The surface of bacterial L-2-amino-thiazoline-4-carboxylic acid hydrolase poses a mixed chemical problem. At the site considered here, exposed hydrocarbon and aromatic side chains lie among lysines, glutamines and an arginine. A binder has to cover the greasy parts while giving the polar groups something in return for the water it displaces.

The target sequence is: MSQKEIADFMEKSQINEPATPEEFREAVLGAYKDRTRQIYFIWRKLKELYPEVDANRVIREGSWDFGYYQGLQIAKKYGAENVGPKEALLGQTSRGGLQVFQQEITELDDDKAVKIFHHCPHVEALQELGLAPEEIKMFCRDMLGHCDYAICAAFPNVDIDFPTTIADGEGKGCAMTITRKKEK

The starting design, a 64-residue minibinder, is: MTLQEYFETLDPIEIRYLKAALKAGALTKDFMDDFLYGPGSDGYGAIDVDDIDLDELIEMLEAQ

Computed backbone of the complex, before any changes:
Amino acid sequence: MSQKEIADFMEKSQINEPATPEEFREAVLGAYKDRTRQIYFIWRKLKELYPEVDANRVIREGSWDFGYYQGLQIAKKYGAENVGPKEALLGQTSRGGLQVFQQEITELDDDKAVKIFHHCPHVEALQELGLAPEEIKMFCRDMLGHCDYAICAAFPNVDIDFPTTIADGEGKGCAMTITRKKEK
Amino acid sequence: MTLQEYFETLDPIEIRYLKAALKAGALTKDFMDDFLYGPGSDGYGAIDVDDIDLDELIEMLEAQ
Repeated sequence: MSQKEIADFMEKSQINEPATPEEFREAVLGAYKDRTRQIYFIWRKLKELYPEVDANRVIREGSWDFGYYQGLQIAKKYGAENVGPKEALLGQTSRGGLQVFQQEITELDDDKAVKIFHHCPHVEALQELGLAPEEIKMFCRDMLGHCDYAICAAFPNVDIDFPTTIADGEGKGCAMTITRKKEK
Repeated sequence: MTLQEYFETLDPIEIRYLKAALKAGALTKDFMDDFLYGPGSDGYGAIDVDDIDLDELIEMLEAQ
């Protein structure tokens, strides 16, 4: 009876079918959340096994190195001196990221670019893990969020700031704000 | 995959993003390469960036 059993398996399996847009979004969302959860448990284990080590600093500097690595890839493609606010904001924007962070561009000029994130899978994952709001804010602003600052550190002609973040808990989104440095 | 078929896979947030890039003068082949294959993308987009006719894409965006 293996032919019927094989047919039933193939019908219940979506082997070789392309993902729908919703399935793609959920897969990307899941990947972002899993990254955050894995980092969280590593951070917990650092504190447990090595209390003399500043676990917050480890995660912060690791997040910086990860972001700087990404910034260098963008700089390699465009030339670091050629990356202004528009290039910095657009160069780190992806189709998946637009979807799972619900990103909205509100300014996109030669001297300034602003993108609002209306959702953050990192914050969502930490909430699901049961962290208190102040712990989530510390985890994002003091540790994971350094990734985004580090991306722009690879570009000598821009500054980046986040006047608000979702982790602040004030309902104002993450306001990625990239400005051109005014030198000479 | 044709450009028309690819365009039909884009949702409203992606359309608004591409329109913002167009308005800012940033909708280039390099921009589309980053959109299709850059960090956090779907990684293996359904269309080859070399197969995108930018003038045709712009017409589709403006006809929205």

Every structure and binding verdict here is computed rather than measured. Each trial makes one or more substitutions in the binder and is compared with the parent sequence, meaning the best design up to that point.

With E14R in place, the binder is predicted to underperform the parent sequence. Glu14, in the binder's second helix, lies against target Arg95 and forms a salt bridge with it. The variant has no reliably modelled binding position, so its contacts are unknown, but repulsion between like charges is a reasonable explanation. Glu14 stays.

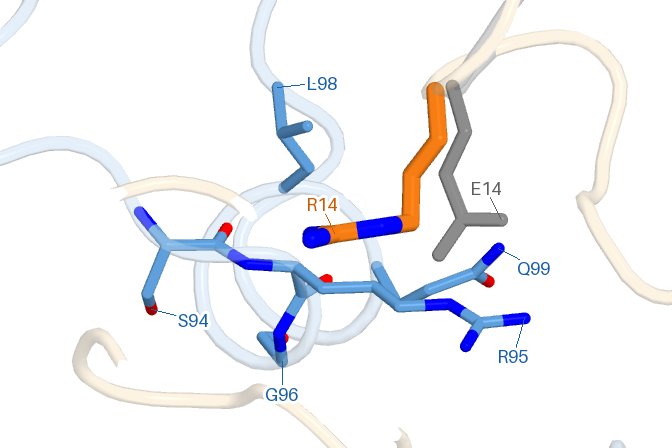
E14R is overlaid on the earlier design's pose near target Arg95, Leu98 and Gln99, with the old side chain gray, the new one orange and target residues blue. Throughout, dashed lines are the polar contacts of just the one model drawn; only those that persist from model to model count as bonds in the text.

For the F31V variant, the predicted strength of binding grows greatly. Phenylalanine and valine at this third-helix position both rest on target Leu90. With valine, binder Ala21 also reaches Leu90, and binder Asp30 settles against target Tyr78, hydrogen bonding to it through its own backbone. The smaller side chain probably lets the helices sit closer to the target. F31V is carried forward.

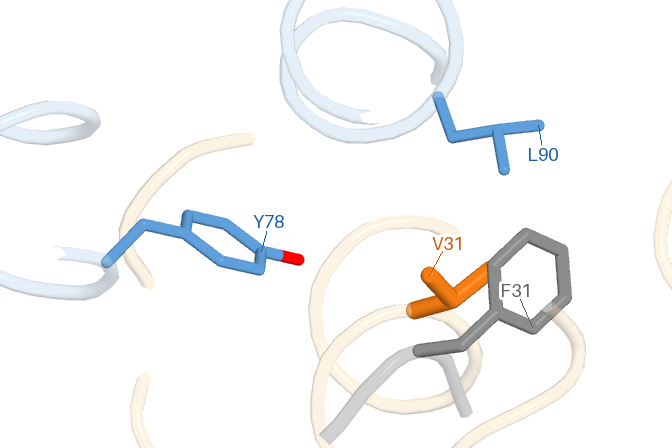
F31V is shown with target Tyr78 and Leu90.

If D42F is made, binding to the target is expected to be better. In the parent sequence, binder loop residue Asp42 has no consistent partner. Phe42 meets target Val28, and nearby binder Tyr44 gains contact with target Phe24. An aromatic ring plausibly suits this nonpolar patch better than a carboxylate, which is costly to take out of water. D42F joins the parent sequence.

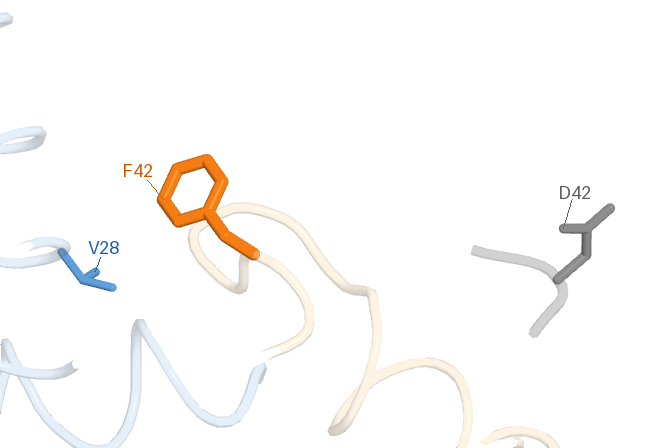
D42F is shown beside target Val28, with the old binder overlaid on the new pose.

Y6F/D11V is evaluated for its effect on binding, and the computed call is favorable. Position 6, in the binder's first helix, only grazes target Arg95 with either ring. In the following loop, Val11 gives up the hydrogen bond from Asp11 to target Gln99 and merely brushes that residue. These contacts do not explain the gain, and neither substitution can be credited alone. Both are kept.

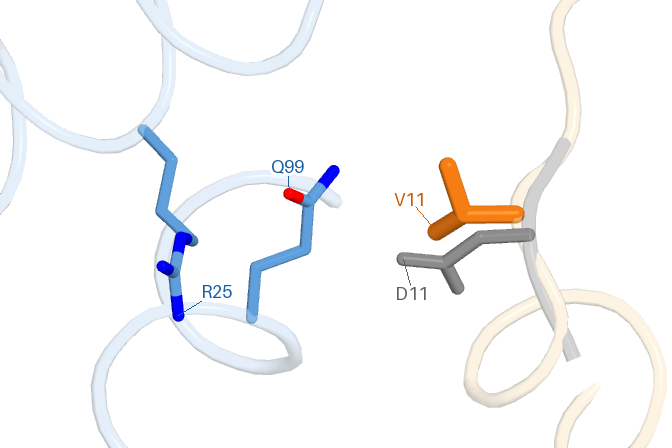
D11V is shown with target Arg25 and Gln99.

With A21V in place, the modelled binder appears to match the parent sequence. Either side chain at this second-helix position touches target Leu90, while the variant loses the backbone hydrogen bond from binder Ala24 to target Lys86. The extra bulk seems to bring no net benefit, and Ala21 remains.

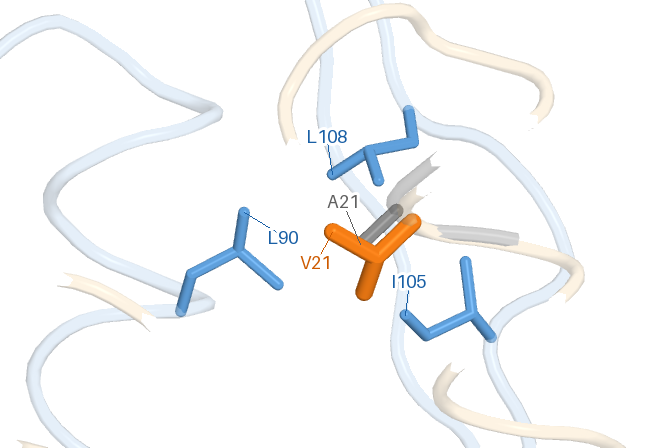
A21V is shown with target Leu90, Ile105 and Leu108.

For the Y17E/G45S variant, predicted binding weakens sharply. Binder Tyr17 extends from the second helix across target Leu90, Thr93, Leu98 and Ile105. Glu17 no longer reaches Leu90 and brings a charge into largely hydrophobic surroundings. Loop position 45 only skims target Arg95 before and after, but neighboring binder Tyr44 loses contact with target Thr20 and Pro21, along with its backbone hydrogen bond to Arg95. Either substitution could contribute, and neither is kept.

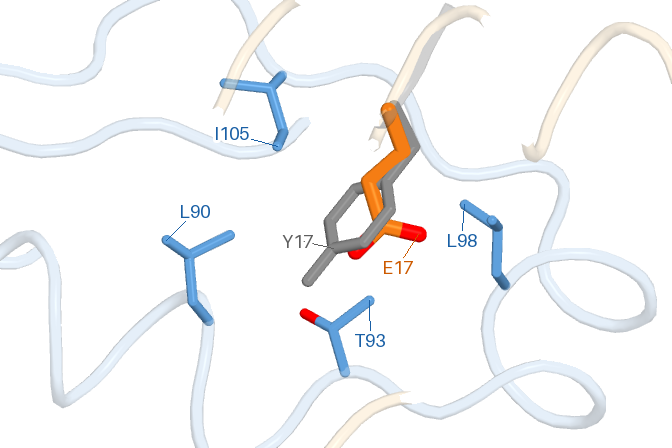
Y17E is shown among target Leu90, Thr93, Leu98 and Ile105.

If D34F is made, binding is predicted to be poorer. Asp34, in the binder's third helix, forms a salt bridge with target Lys77, hydrogen bonds to Tyr78 and touches Gly91. Phe34 instead lies along the target from Gly91 to Ser94. Binder Asp30 also loses its backbone hydrogen bond to Lys77, and binder Tyr44 leaves target Pro21. Broader contact apparently cannot repay the lost polar interactions, so the substitution is dropped.

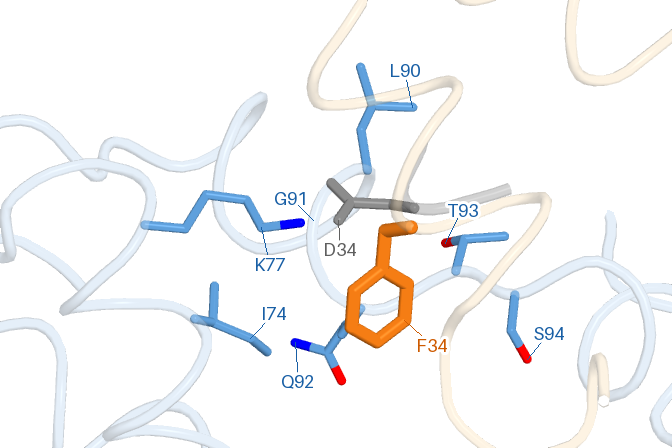
D34F is shown with target Lys77 and the stretch from Leu90 to Ser94.

D34S is evaluated at the same position, and the predicted effect is neutral. Serine gives up the salt bridge and the bond to target Tyr78, but stays against target Gly91 and hydrogen bonds to its backbone and to Lys77. Read alongside D34F, this suggests that a small polar side chain matters more here than the charge itself. The parent sequence keeps Asp34.

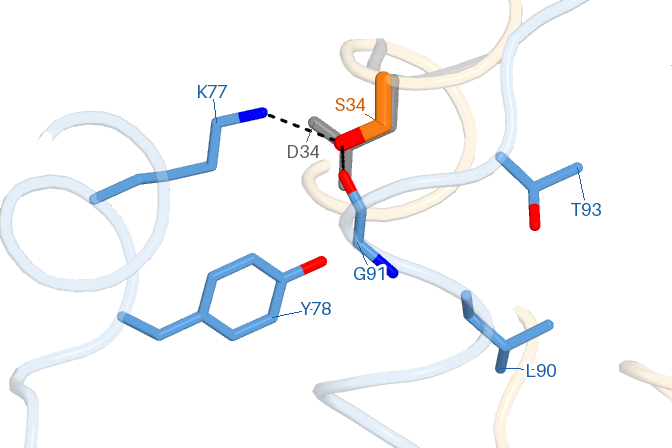
D34S is shown with target Lys77, Tyr78 and Gly91.

With E14G/Y44F in place, the binder is predicted to fall far short of the parent sequence. Gly14 forfeits the salt bridge to target Arg95 and a hydrogen bond to Gln99, and scarcely reaches Leu98. Lacking a hydroxyl, binder Phe44 cannot bond to the backbone of target Ala19, and its ring shifts from Ala19, Thr20 and Pro21 toward Ala27 and Val28. Binder Phe42 picks up target Ala31 and Tyr32, but binder Thr9 loses its hydrogen bonds to Arg95. Polar anchoring suffers at both substituted positions, so the blame cannot be divided. The pair is discarded.

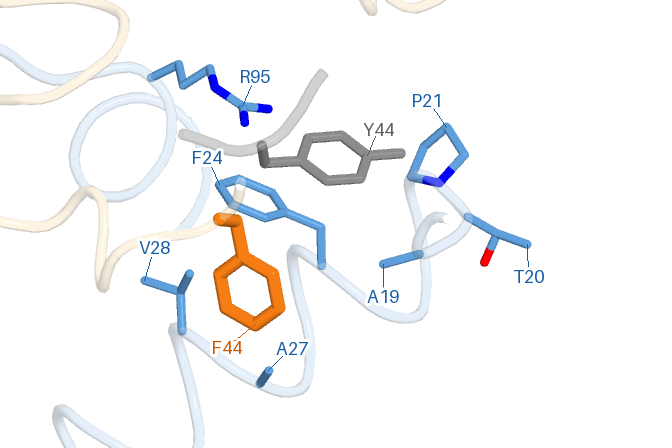
Y44F is shown with target Ala19, Pro21, Phe24, Val28 and Arg95.

For the F35M variant, the computed strength of binding persists. Like Phe35, methionine in the binder's third helix leans on target Arg95 and shares a backbone hydrogen bond with it, and it also reaches target Leu98. Binder Ile13 moves from Leu98 toward target Gln103 and Glu104, and binder Arg16 forms a salt bridge with Glu104. Meanwhile, binder Ala21 leaves target Leu90 and binder Ala24 loses its bond to target Lys86. The changes seem to cancel, and Phe35 stays.

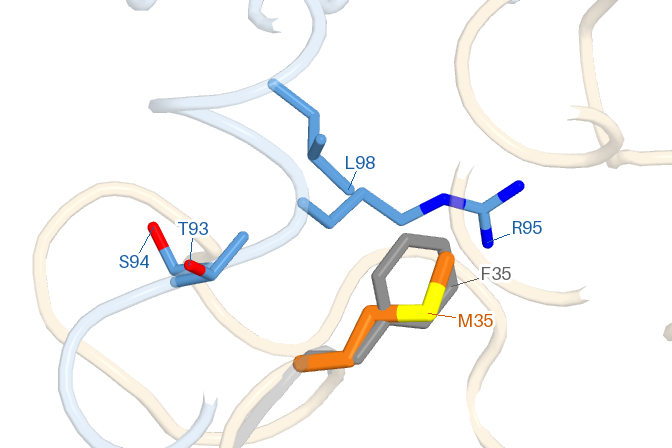
F35M is shown with target Arg95 and Leu98.

If G40L is made, binding is expected to be comparable. Binder Gly40, in a loop, makes only glancing contacts. Leucine sits against target Val28, Tyr32 and Gly96, but binder Ile13 loses touch with target Leu98, which may offset the added packing. G40L is not adopted.

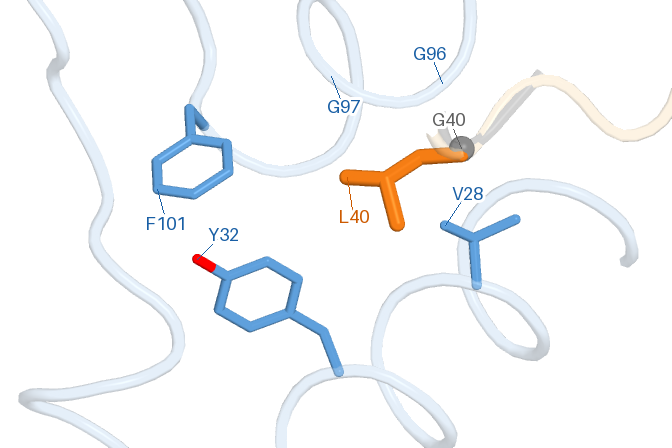
G40L is shown with target Val28, Tyr32 and Gly96.

I13Y is evaluated for its effect on binding, and the prediction is unfavorable. Ile13, in the binder's second helix, fits against target Leu98 and Gln102. Tyrosine keeps Leu98 but trades Gln102 for Gln99. The long, flat side chain may fit this spot less well than a compact branched one, and Ile13 is retained.

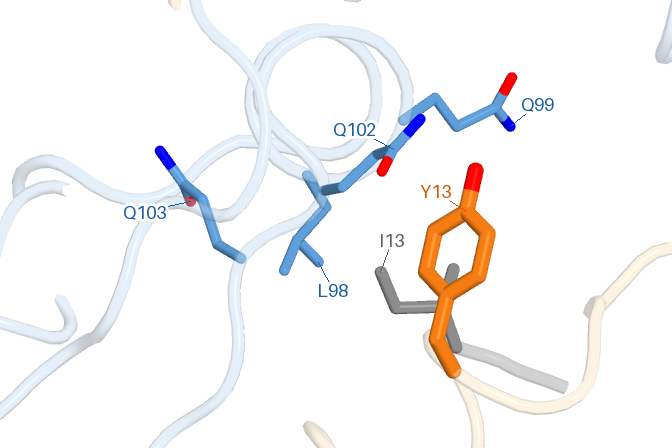
I13Y is shown with target Leu98, Gln99 and Gln102.

With E14D in place, the binder is predicted to equal the parent sequence. The shorter acid no longer reaches target Leu98, yet preserves the salt bridge to Arg95 and the hydrogen bond to Gln99. Together with the arginine and glycine variants, this points to negative charge mattering more than length. Glu14 remains.

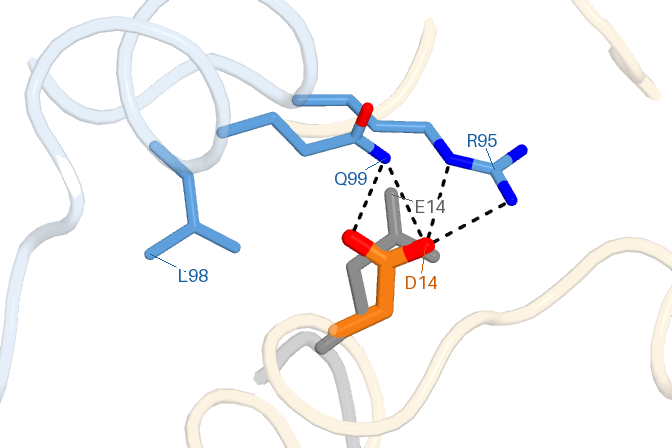
E14D is shown with target Arg95, Leu98 and Gln99.

For the L10E variant, the modelled strength of binding shrinks. Binder loop residue Leu10 only brushes target Arg95, and glutamate finds no lasting partner. Binder Phe6 and Asp34 gain contact with target Arg95 and Tyr78, respectively, but binder Thr9 loses its hydrogen bonds to Arg95. Leucine may act indirectly by holding its neighbor in position, and it stays.

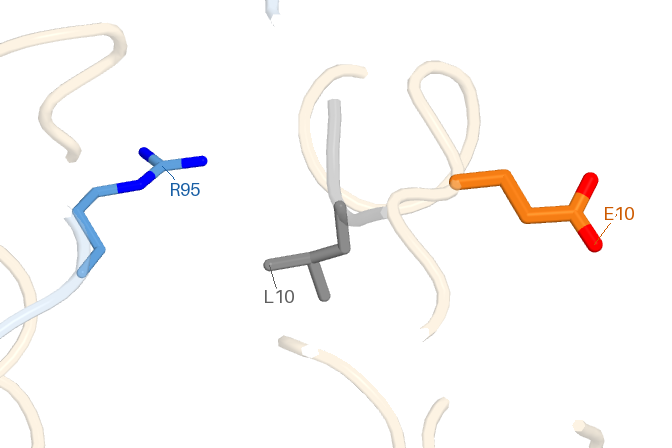
L10E is shown beside target Arg95.

If A20L/F35S is made, binding is expected to be much poorer. In the binder's second helix, position 20 touches target Ile105 as either alanine or leucine. Binder Ser35 keeps the backbone hydrogen bond with target Arg95 but no longer packs against it, and binder Glu14 slips off target Leu98. Since methionine is tolerated at 35, the loss of nonpolar bulk is a plausible cause, though crowding by Leu20 cannot be excluded. Neither is carried forward.

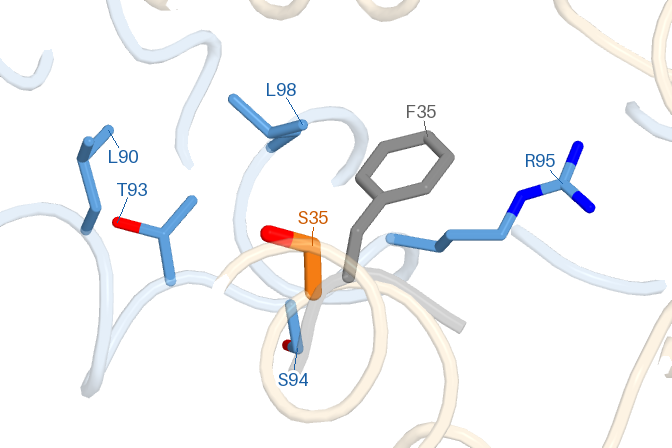
F35S is shown with target Ser94, Arg95 and Leu98.

D33A is evaluated for its effect on binding, and the computed call is neutral. Alanine removes a salt bridge from the binder's third helix to target Lys77, and binder Tyr44 loses contact with target Pro21. The bridge may be dispensable because binder Asp34 pairs with the same lysine. The parent sequence is unchanged.

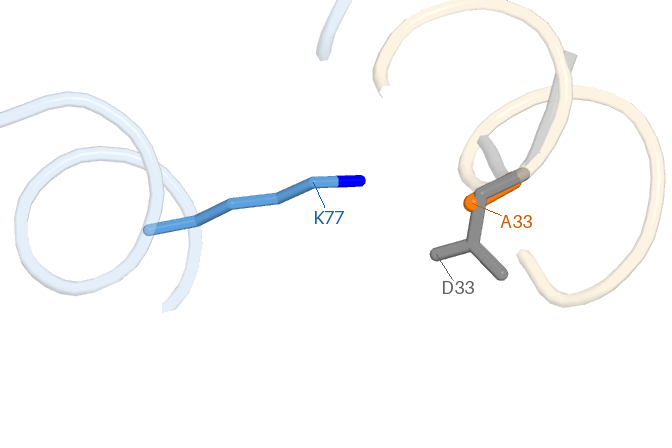
D33A is shown beside target Lys77.

The best design overall carries Y6F/D11V/F31V/D42F. It has a confidently modelled interface and is predicted to bind far better than the start.

Its sequence is: MTLQEFFETLVPIEIRYLKAALKAGALTKDVMDDFLYGPGSFGYGAIDVDDIDLDELIEMLEAQ

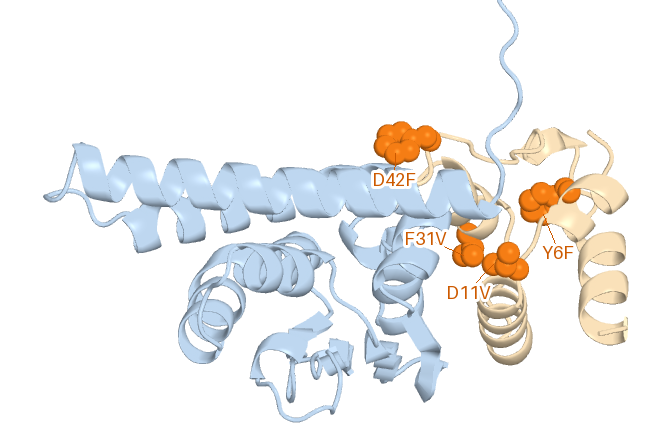
The whole final complex is shown with the target pale blue, the binder pale orange and the side chains changed by Y6F/D11V/F31V/D42F as orange spheres.

The predictions favor a binder that covers target Leu90, Leu98 and Ile105 with side chains of suitable size: a compact valine at binder position 31, isoleucine at 13 and probably tyrosine at 17. In the binder's loop, they favor a hydrophobic ring at 42 against target Val28, with Tyr44 spanning target Ala19 to Phe24. Binder Phe6 and Val11 help as a pair, for reasons that remain unclear.

Around target Arg95, the preferred binder has an acid at 14, hydrogen bonds from Thr9 with Leu10 beside it, and probably a large nonpolar residue at 35. Facing target Lys77, binder position 34 does well with a small hydrogen-bonding side chain, while 21, 33 and 40 tolerate the changes tried. The predictions argue against a positive charge at 14, an acid at 10 and bulky rings at 13, 31 or 34. On the less direct evidence of paired substitutions, they also discourage putting a charge at 17 or trimming the side chains at 14, 35 and 44.